# Side-chain substitutions in a minibinder against CcmA

The target was the cell shape determination protein CcmA from unclassified Elusimicrobiota, possibly a single domain of it: MEESMFGNKKENEFGVMETVIGAESSMQGTIRSKNSIRIDGKLDGEIAEANGVIIGETGQVQGDIKGNTVIVGGKVTGNITATSTLEILPKAQVYGDLHSALLTISEGATFEGNCVMSTDKNKVIEMNVENTRRR

The starting design was a minibinder of 72 residues: SIAFRWREDGVEVTLRDGVVSISHRGRLLVRIDARDAEILEVELDAAANVLKLKIRRKDGSILPLNLRYEDQ

A model of the two together, with the target as the first chain:
Amino acid sequence: MEESMFGNKKENEFGVMETVIGAESSMQGTIRSKNSIRIDGKLDGEIAEANGVIIGETGQVQGDIKGNTVIVGGKVTGNITATSTLEILPKAQVYGDLHSALLTISEGATFEGNCVMSTDKNKVIEMNVENTRRR
Amino acid sequence: SIAFRWREDGVEVTLRDGVVSISHRGRLLVRIDARDAEILEVELDAAANVLKLKIRRKDGSILPLNLRYEDQ
């Protein structure tokens, strides 16, 4: 597979696909990238910053996701912040709260949680940190 | 054709050609592919900027959507 079947169009929209967790792999922890991340395996933790995030059909994330453009084809349990767009593909399963400027839900997708639609990418993130710092 | 249209306080919910679209003051917020679906409930609390929907999909399942939006 050259650059291959998702390749040229999605790489242009997402920039460089710098990090891939393969379908037979698992990781615990935090991923941060200035570029794009694809998860086809299991992540128990968070994606704290990225340009693009793709959760493939076999991908499973337990934790929060933050990116500019997020596409979910697999399972996410946690909150998703997509400062530009969030797309939930067919058969994807998302449990948690969503924050985005634009949300697309495909036929067959499962979503349970609240949606917060906002165009102010920087202010919303900073204010929420203050509200939750006390334990 | 348009199978459902609802509008109040700048919030618009439409079902057209199998697509549910939710906008506020002309800005698209949510798009749901929902072929053969029907809108069961639409409830707006405009003072809180909260919109609640229930959508019955073609397999009989209910998709509840609770959405908070900016007033500006």

The site lay mainly along two stretches of the target, A101–E107 and F111–D120. Binder strand 4 (L28–D33) formed backbone hydrogen bonds with target L103, I105 and E107, while strand 8 paired with target C115 and M117. Nonpolar binder side chains met target L102, L103, I105, F111, C115 and M117, and binder R35 and K58 formed salt bridges with target E107.

All structures and binding outcomes were in silico predictions, not measurements. Each design was built on and compared with the best so far, termed the template. Substitutions always refer to binder residues.

## S23→R

S23→R left predicted binding essentially unchanged. Neither serine nor the much longer arginine made a persistent target contact from this strand 3 position, and the starting design remained the template.

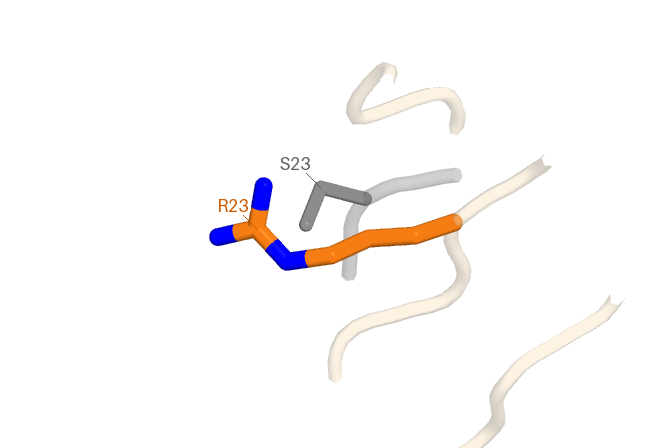
S23→R, with no target residue near enough to draw; close-ups show old side chains in gray, new ones in orange and target residues in blue. In every panel, a dashed line is a polar contact in that particular model; a bond that most other predictions lack is treated as absent in the text.

## I32→M + E70→Y

I32→M + E70→Y scored below the template and was discarded. On strand 4, methionine still touched target I105. In the loop after strand 8, tyrosine lay against target M117 and S118 but lacked the glutamate's hydrogen bond to T119. Either that loss or methionine's greater flexibility could have been responsible.

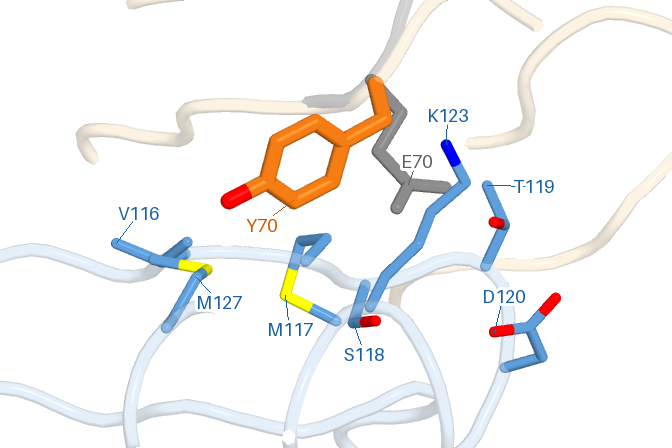
E70→Y beside target V116–D120, K123 and M127.

## L28→A + R57→E

L28→A + R57→E greatly reduced predicted binding, and no reliable pose emerged. In the template, which was kept, binder L28 rested on target L102, and R57 on strand 7 hydrogen-bonded to the backbone of target A109. Alanine offers little nonpolar surface, while glutamate cannot donate that bond and might repel target E107. Their contributions were not separated.

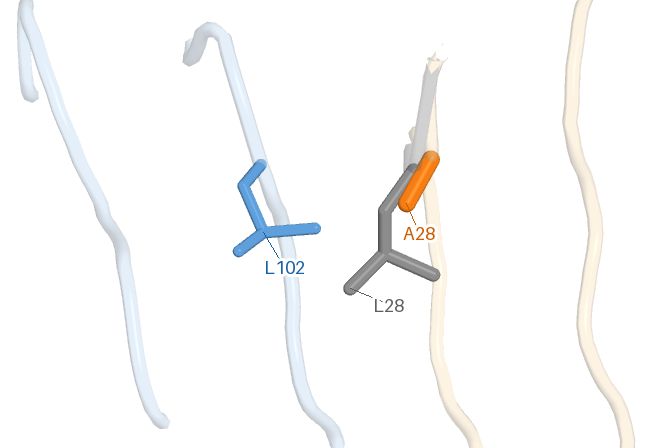
L28→A beside target L102.

## K58→R + L65→K

The calculation strongly disfavored K58→R + L65→K, and the pair was dropped. Arginine preserved the charge that had paired with target E107, whereas lysine put a charge on strand 8 where leucine had met target F111. The latter seemed the likelier cause, since burying charge is costly, but the pose was too uncertain to confirm it.

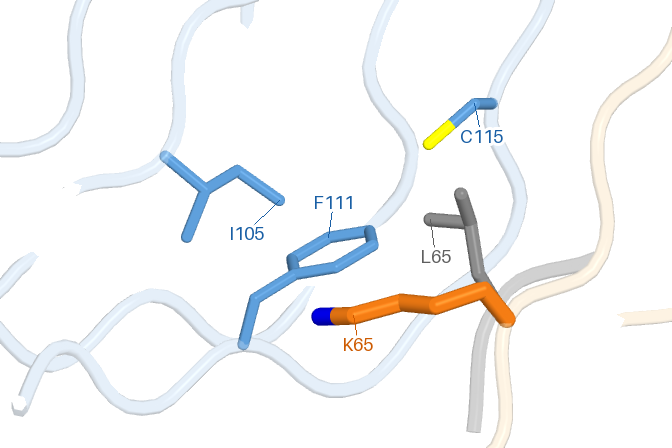
L65→K laid onto the template's pose, with target I105, F111 and C115.

## R31→Y + L65→M

R31→Y + L65→M was predicted to destabilize the complex and was not kept. Tyrosine preserved the backbone bonds to target L103 and I105 and the contact with T104, while methionine reached target I105 as well as F111. Binder D33, however, now sat close to the like-charged target E107, which may have offset the added packing.

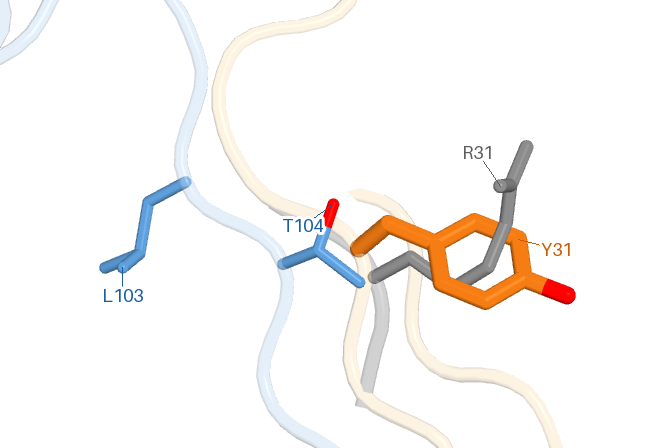
R31→Y beside target L103 and T104.

## L29→Y

L29→Y alone reduced predicted binding, so leucine stayed. Both residues bonded to the backbone of target L103 and lay against M117, leaving the result unexplained by contacts. A rigid ring with a polar hydroxyl may have suited this spot less well than an aliphatic chain.

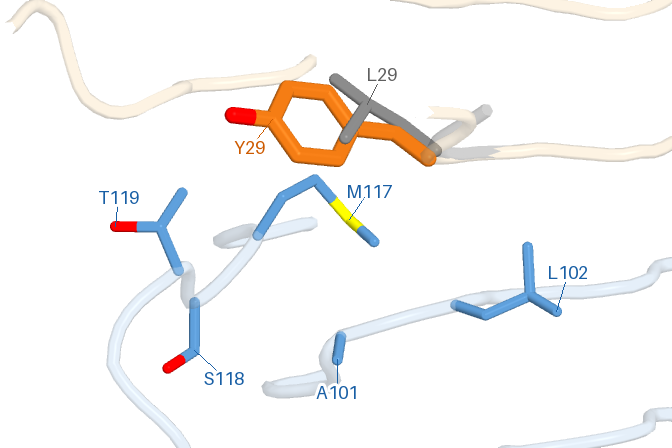
L29→Y among target A101, L102 and M117–T119.

## L65→F + R68→N

L65→F + R68→N scored far below the template, gave no dependable pose and was abandoned. Both substitutions fell on strand 8, where leucine had touched target F111 and arginine had paired through its backbone with target C115 and M117. Phenylalanine may have crowded the interface, or asparagine, a poor strand former, may have weakened the pairing.

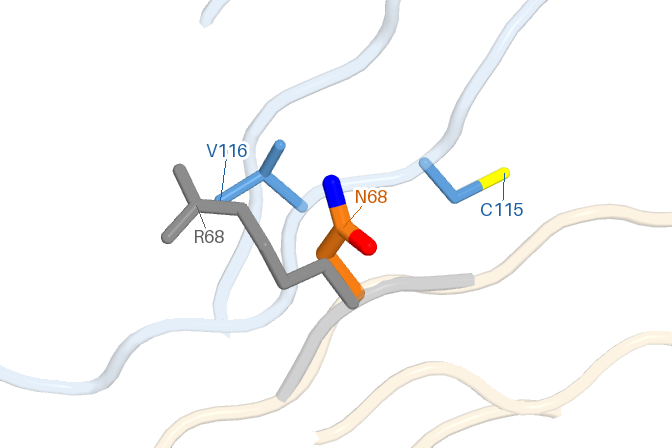
R68→N laid onto the template's pose, with target C115 and V116.

## I32→Y + R35→H

Predicted binding fell with I32→Y + R35→H, and the template stood. Tyrosine still met target I105, but neighboring binder D33 lost contact with target S106. Histidine, usually uncharged, touched and hydrogen-bonded to target E107 in place of the salt bridge. Added bulk at position 32 was a plausible cause, though it was not isolated.

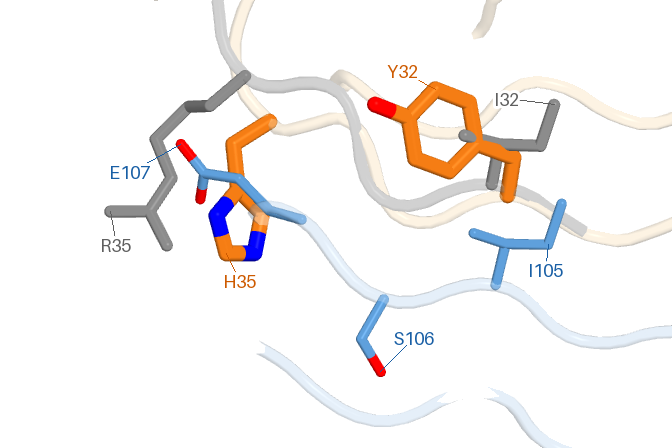
I32→Y + R35→H beside target I105, S106 and E107.

## R35→W + L63→F

R35→W + L63→F scored level with the template and was not adopted. Tryptophan had a backbone hydrogen bond to target E107 but no salt bridge. On strand 8, phenylalanine settled against target I105 and F111, where leucine had only grazed F111. The effects may have canceled, or both may have been small.

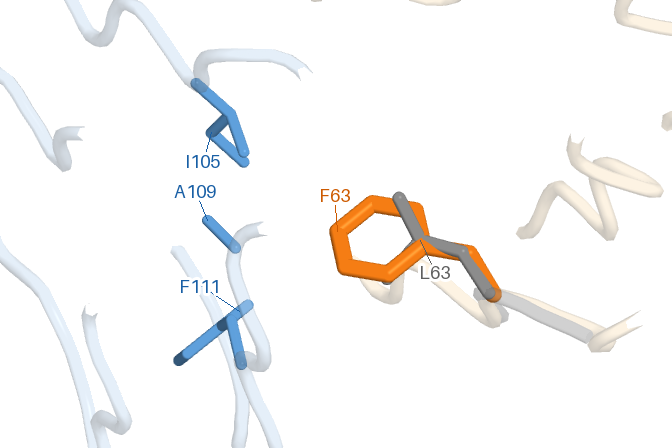
L63→F near target I105, A109 and F111.

## R57→Y + L67→M

R57→Y + L67→M improved predicted binding and became the template. Tyrosine gave up the bond to the backbone of target A109 and lay against E107 instead. Methionine retained leucine's contacts with target C115 and M117, and binder L65 gained one with C115. Closer nonpolar packing may have explained the gain, but neither substitution could be credited alone.

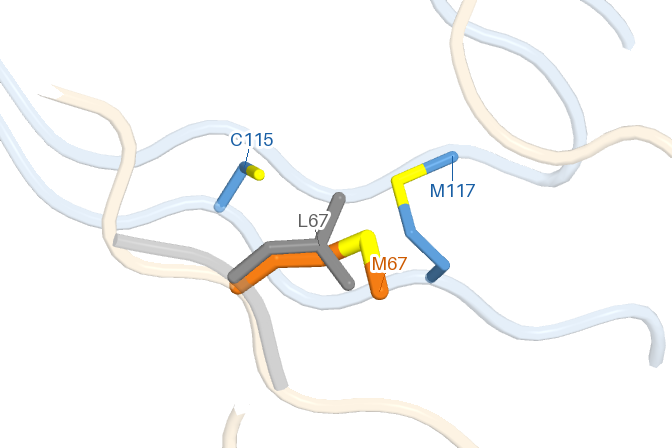
L67→M beside target C115 and M117.

## V42→P

V42→P was predicted to stabilize the complex and was carried forward. Neither residue at this loop position made lasting contact with the target. Elsewhere, the salt bridge from binder R35 to target E107, absent in the preceding template, returned, while binder L65 lost contact with target F111. Proline restricts backbone motion and may have acted indirectly by stiffening the loop.

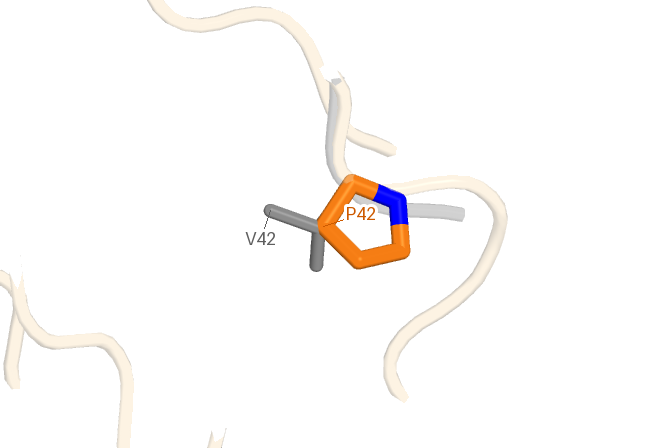
V42→P with the old binder laid onto the new pose, and no target residue near enough to draw.

## N66→D + Q72→R

N66→D + Q72→R was disfavored by the calculation and set aside. Aspartate kept the backbone bond to target C115 and still touched N114, but lost asparagine's hydrogen bond to it; a carboxylate, unlike an amide, cannot donate one. Terminal position 72 made no stable contact with either side chain. The pose also shifted and binder R35 lost its salt bridge, so the cause may not have been local.

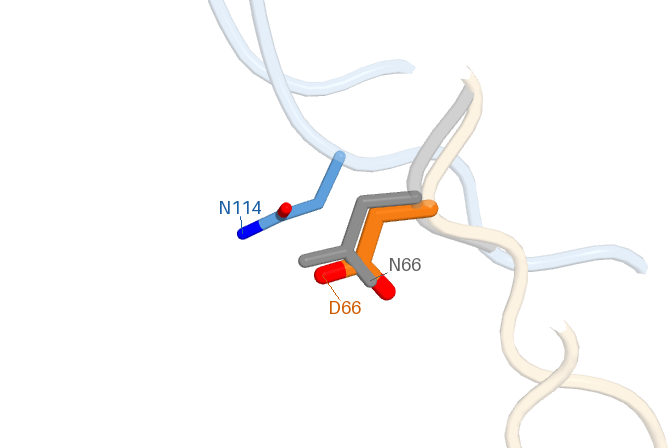
N66→D beside target N114.

## L29→A + D33→V

L29→A + D33→V lowered predicted binding and was rejected. Backbone pairing along strand 4 survived, and alanine still touched target M117. Valine, however, lost the contact with target S106, and binder I32 no longer met target I105. Thinner packing along the strand was a reasonable explanation.

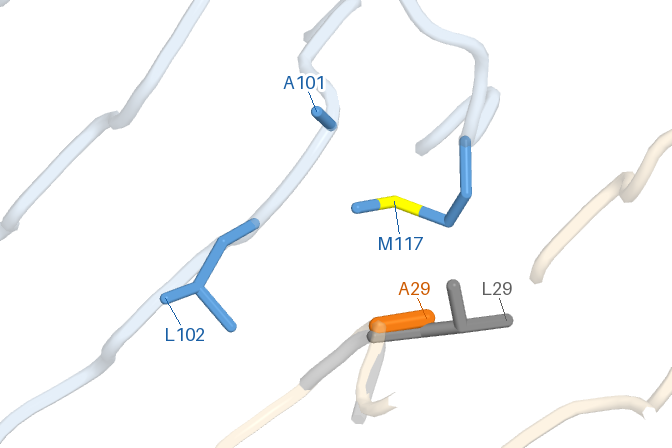
L29→A near target A101, L102 and M117.

## D33→E + R35→K

D33→E + R35→K scored above the template and replaced it. Glutamate kept the backbone bonds to target I105 and E107 and the contact with S106. Lysine kept the backbone bond to target E107 but formed no salt bridge, so that bridge appeared dispensable. The contacts did not account for the gain, although glutamate generally suits a strand better than aspartate.

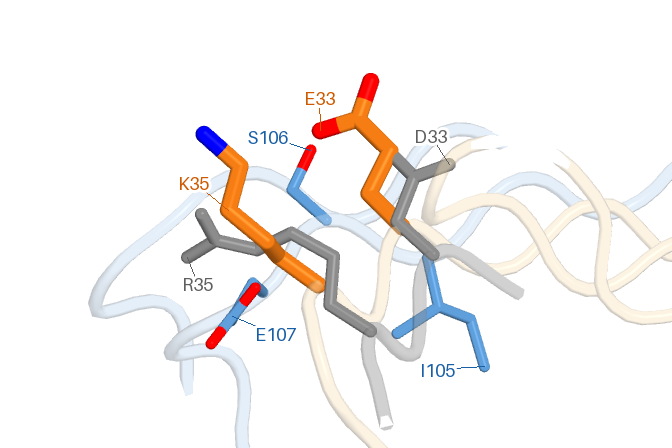
D33→E + R35→K beside target I105, S106 and E107.

## R31→T + Q72→N

With R31→T + Q72→N, predicted binding was reduced, and neither substitution was kept. Threonine maintained the backbone bonds to target L103 and I105, while the shorter asparagine lost a marginal contact with target K123. Binder R27 also left target T119, and binder N66 lost its hydrogen bond to target N114. These scattered losses pointed to no single cause.

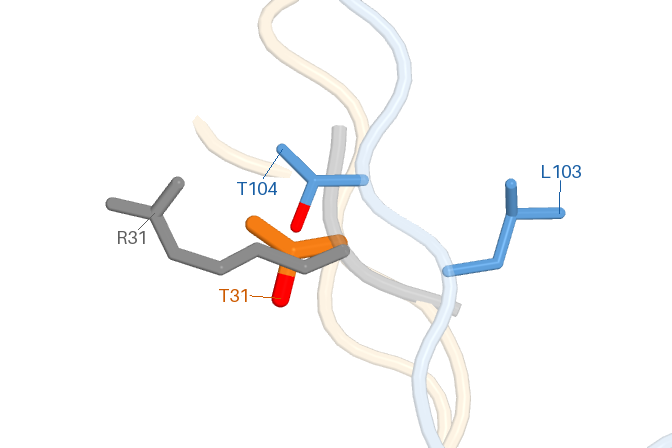
R31→T beside target L103 and T104.

## R31→V + K35→R

R31→V + K35→R made no appreciable difference to predicted binding, and the template was retained. Valine, a good strand former, kept the backbone pairing and added contact with target T104. Arginine, like lysine, bonded to target E107 only through the backbone. Position 31 therefore seemed not to require a positive charge, at least in this combination.

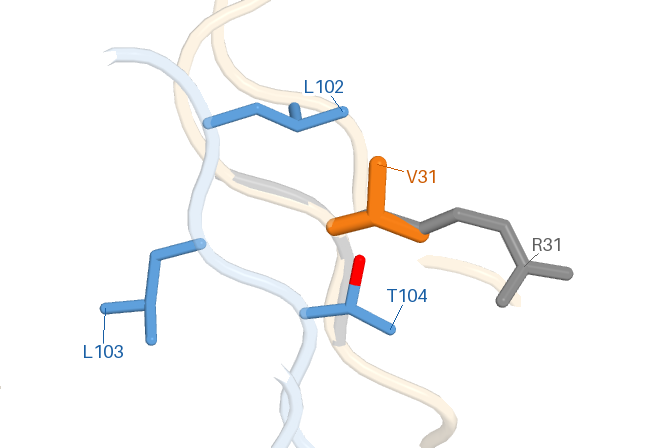
R31→V beside target L102, L103 and T104.

## E33→Q + N66→S

E33→Q + N66→S was predicted to destabilize the complex and went no further. Glutamine kept its contacts and added a hydrogen bond to target S106. Serine still bonded to target N114 and C115 but no longer packed against N114. The extra bond apparently did not make up for the lost charge, the smaller side chain, or both.

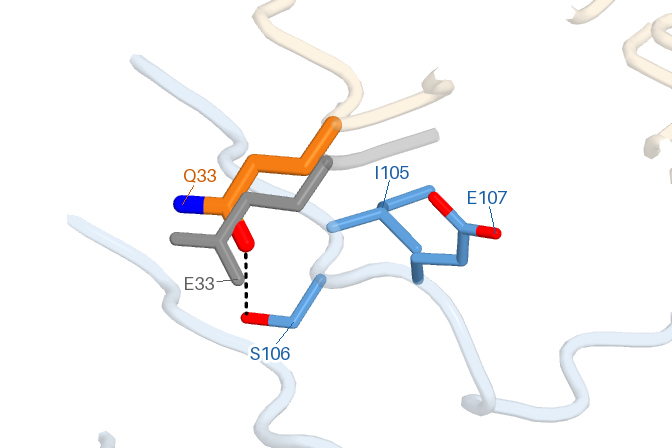
E33→Q beside target I105, S106 and E107.

## I32→V

I32→V left predicted binding about the same and was not adopted. Valine, also branched at the β-carbon, still met target I105. Binder R31 and L65 regained contact with target T104 and F111, respectively, while binder N66 lost its contacts with target N114 and R68 left target V116. These peripheral contacts could apparently be traded at little cost.

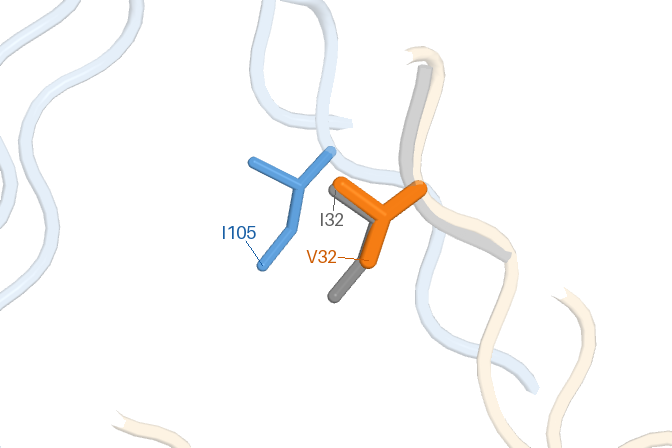
I32→V beside target I105.

## The final design

The best design combined R57→Y + L67→M, V42→P and D33→E + R35→K. Its predicted binding was far above that of the start, and its interface was modelled with confidence.

Its sequence was: SIAFRWREDGVEVTLRDGVVSISHRGRLLVRIEAKDAEILEPELDAAANVLKLKIRYKDGSILPLNMRYEDQ

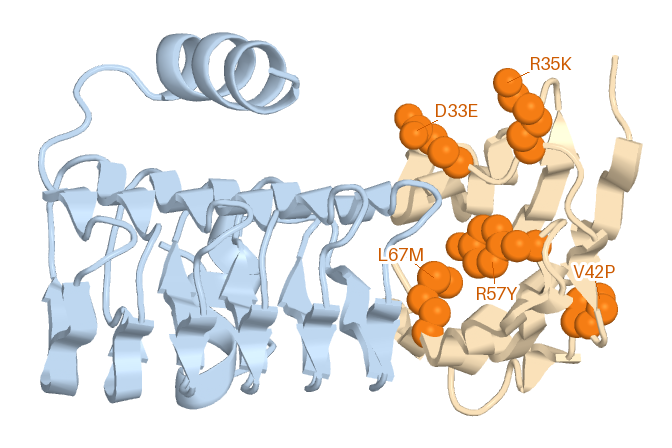
The final complex, with the target in pale blue, the binder in pale orange and side chains that differ from the start as orange spheres.

## What the predictions favored at this site

The predictions favored a binder that paired its backbone with both target stretches: positions 29, 31 and 33 with target L103, I105 and E107, and positions 66, 68 and 70 with target C115 and M117. Nonpolar side chains completed this core. Binder L28 covered target L102, L29 and V30 met M117, L63 met I105 and F111, and M67 met C115 and M117. Position 32 accepted isoleucine or valine against target I105.

Around target S106 and E107, the favored combination was binder E33, K35 and Y57, with no salt bridge required. Binder N66 and E70 supplied hydrogen bonds to target N114, S118 and T119, and proline was favored at position 42, outside the interface.

Tyrosine at position 29 was the only substitution disfavored on its own, so other warnings rested on paired changes. The largest predicted losses accompanied L28→A + R57→E and the pairs placing lysine or phenylalanine at position 65. Designs with methionine or tyrosine at 32, valine or glutamine at 33, or aspartate or serine at 66 also scored lower. Overall, the calculation favored intact strand pairing with aliphatic packing, and an added contact did not by itself ensure better predicted binding.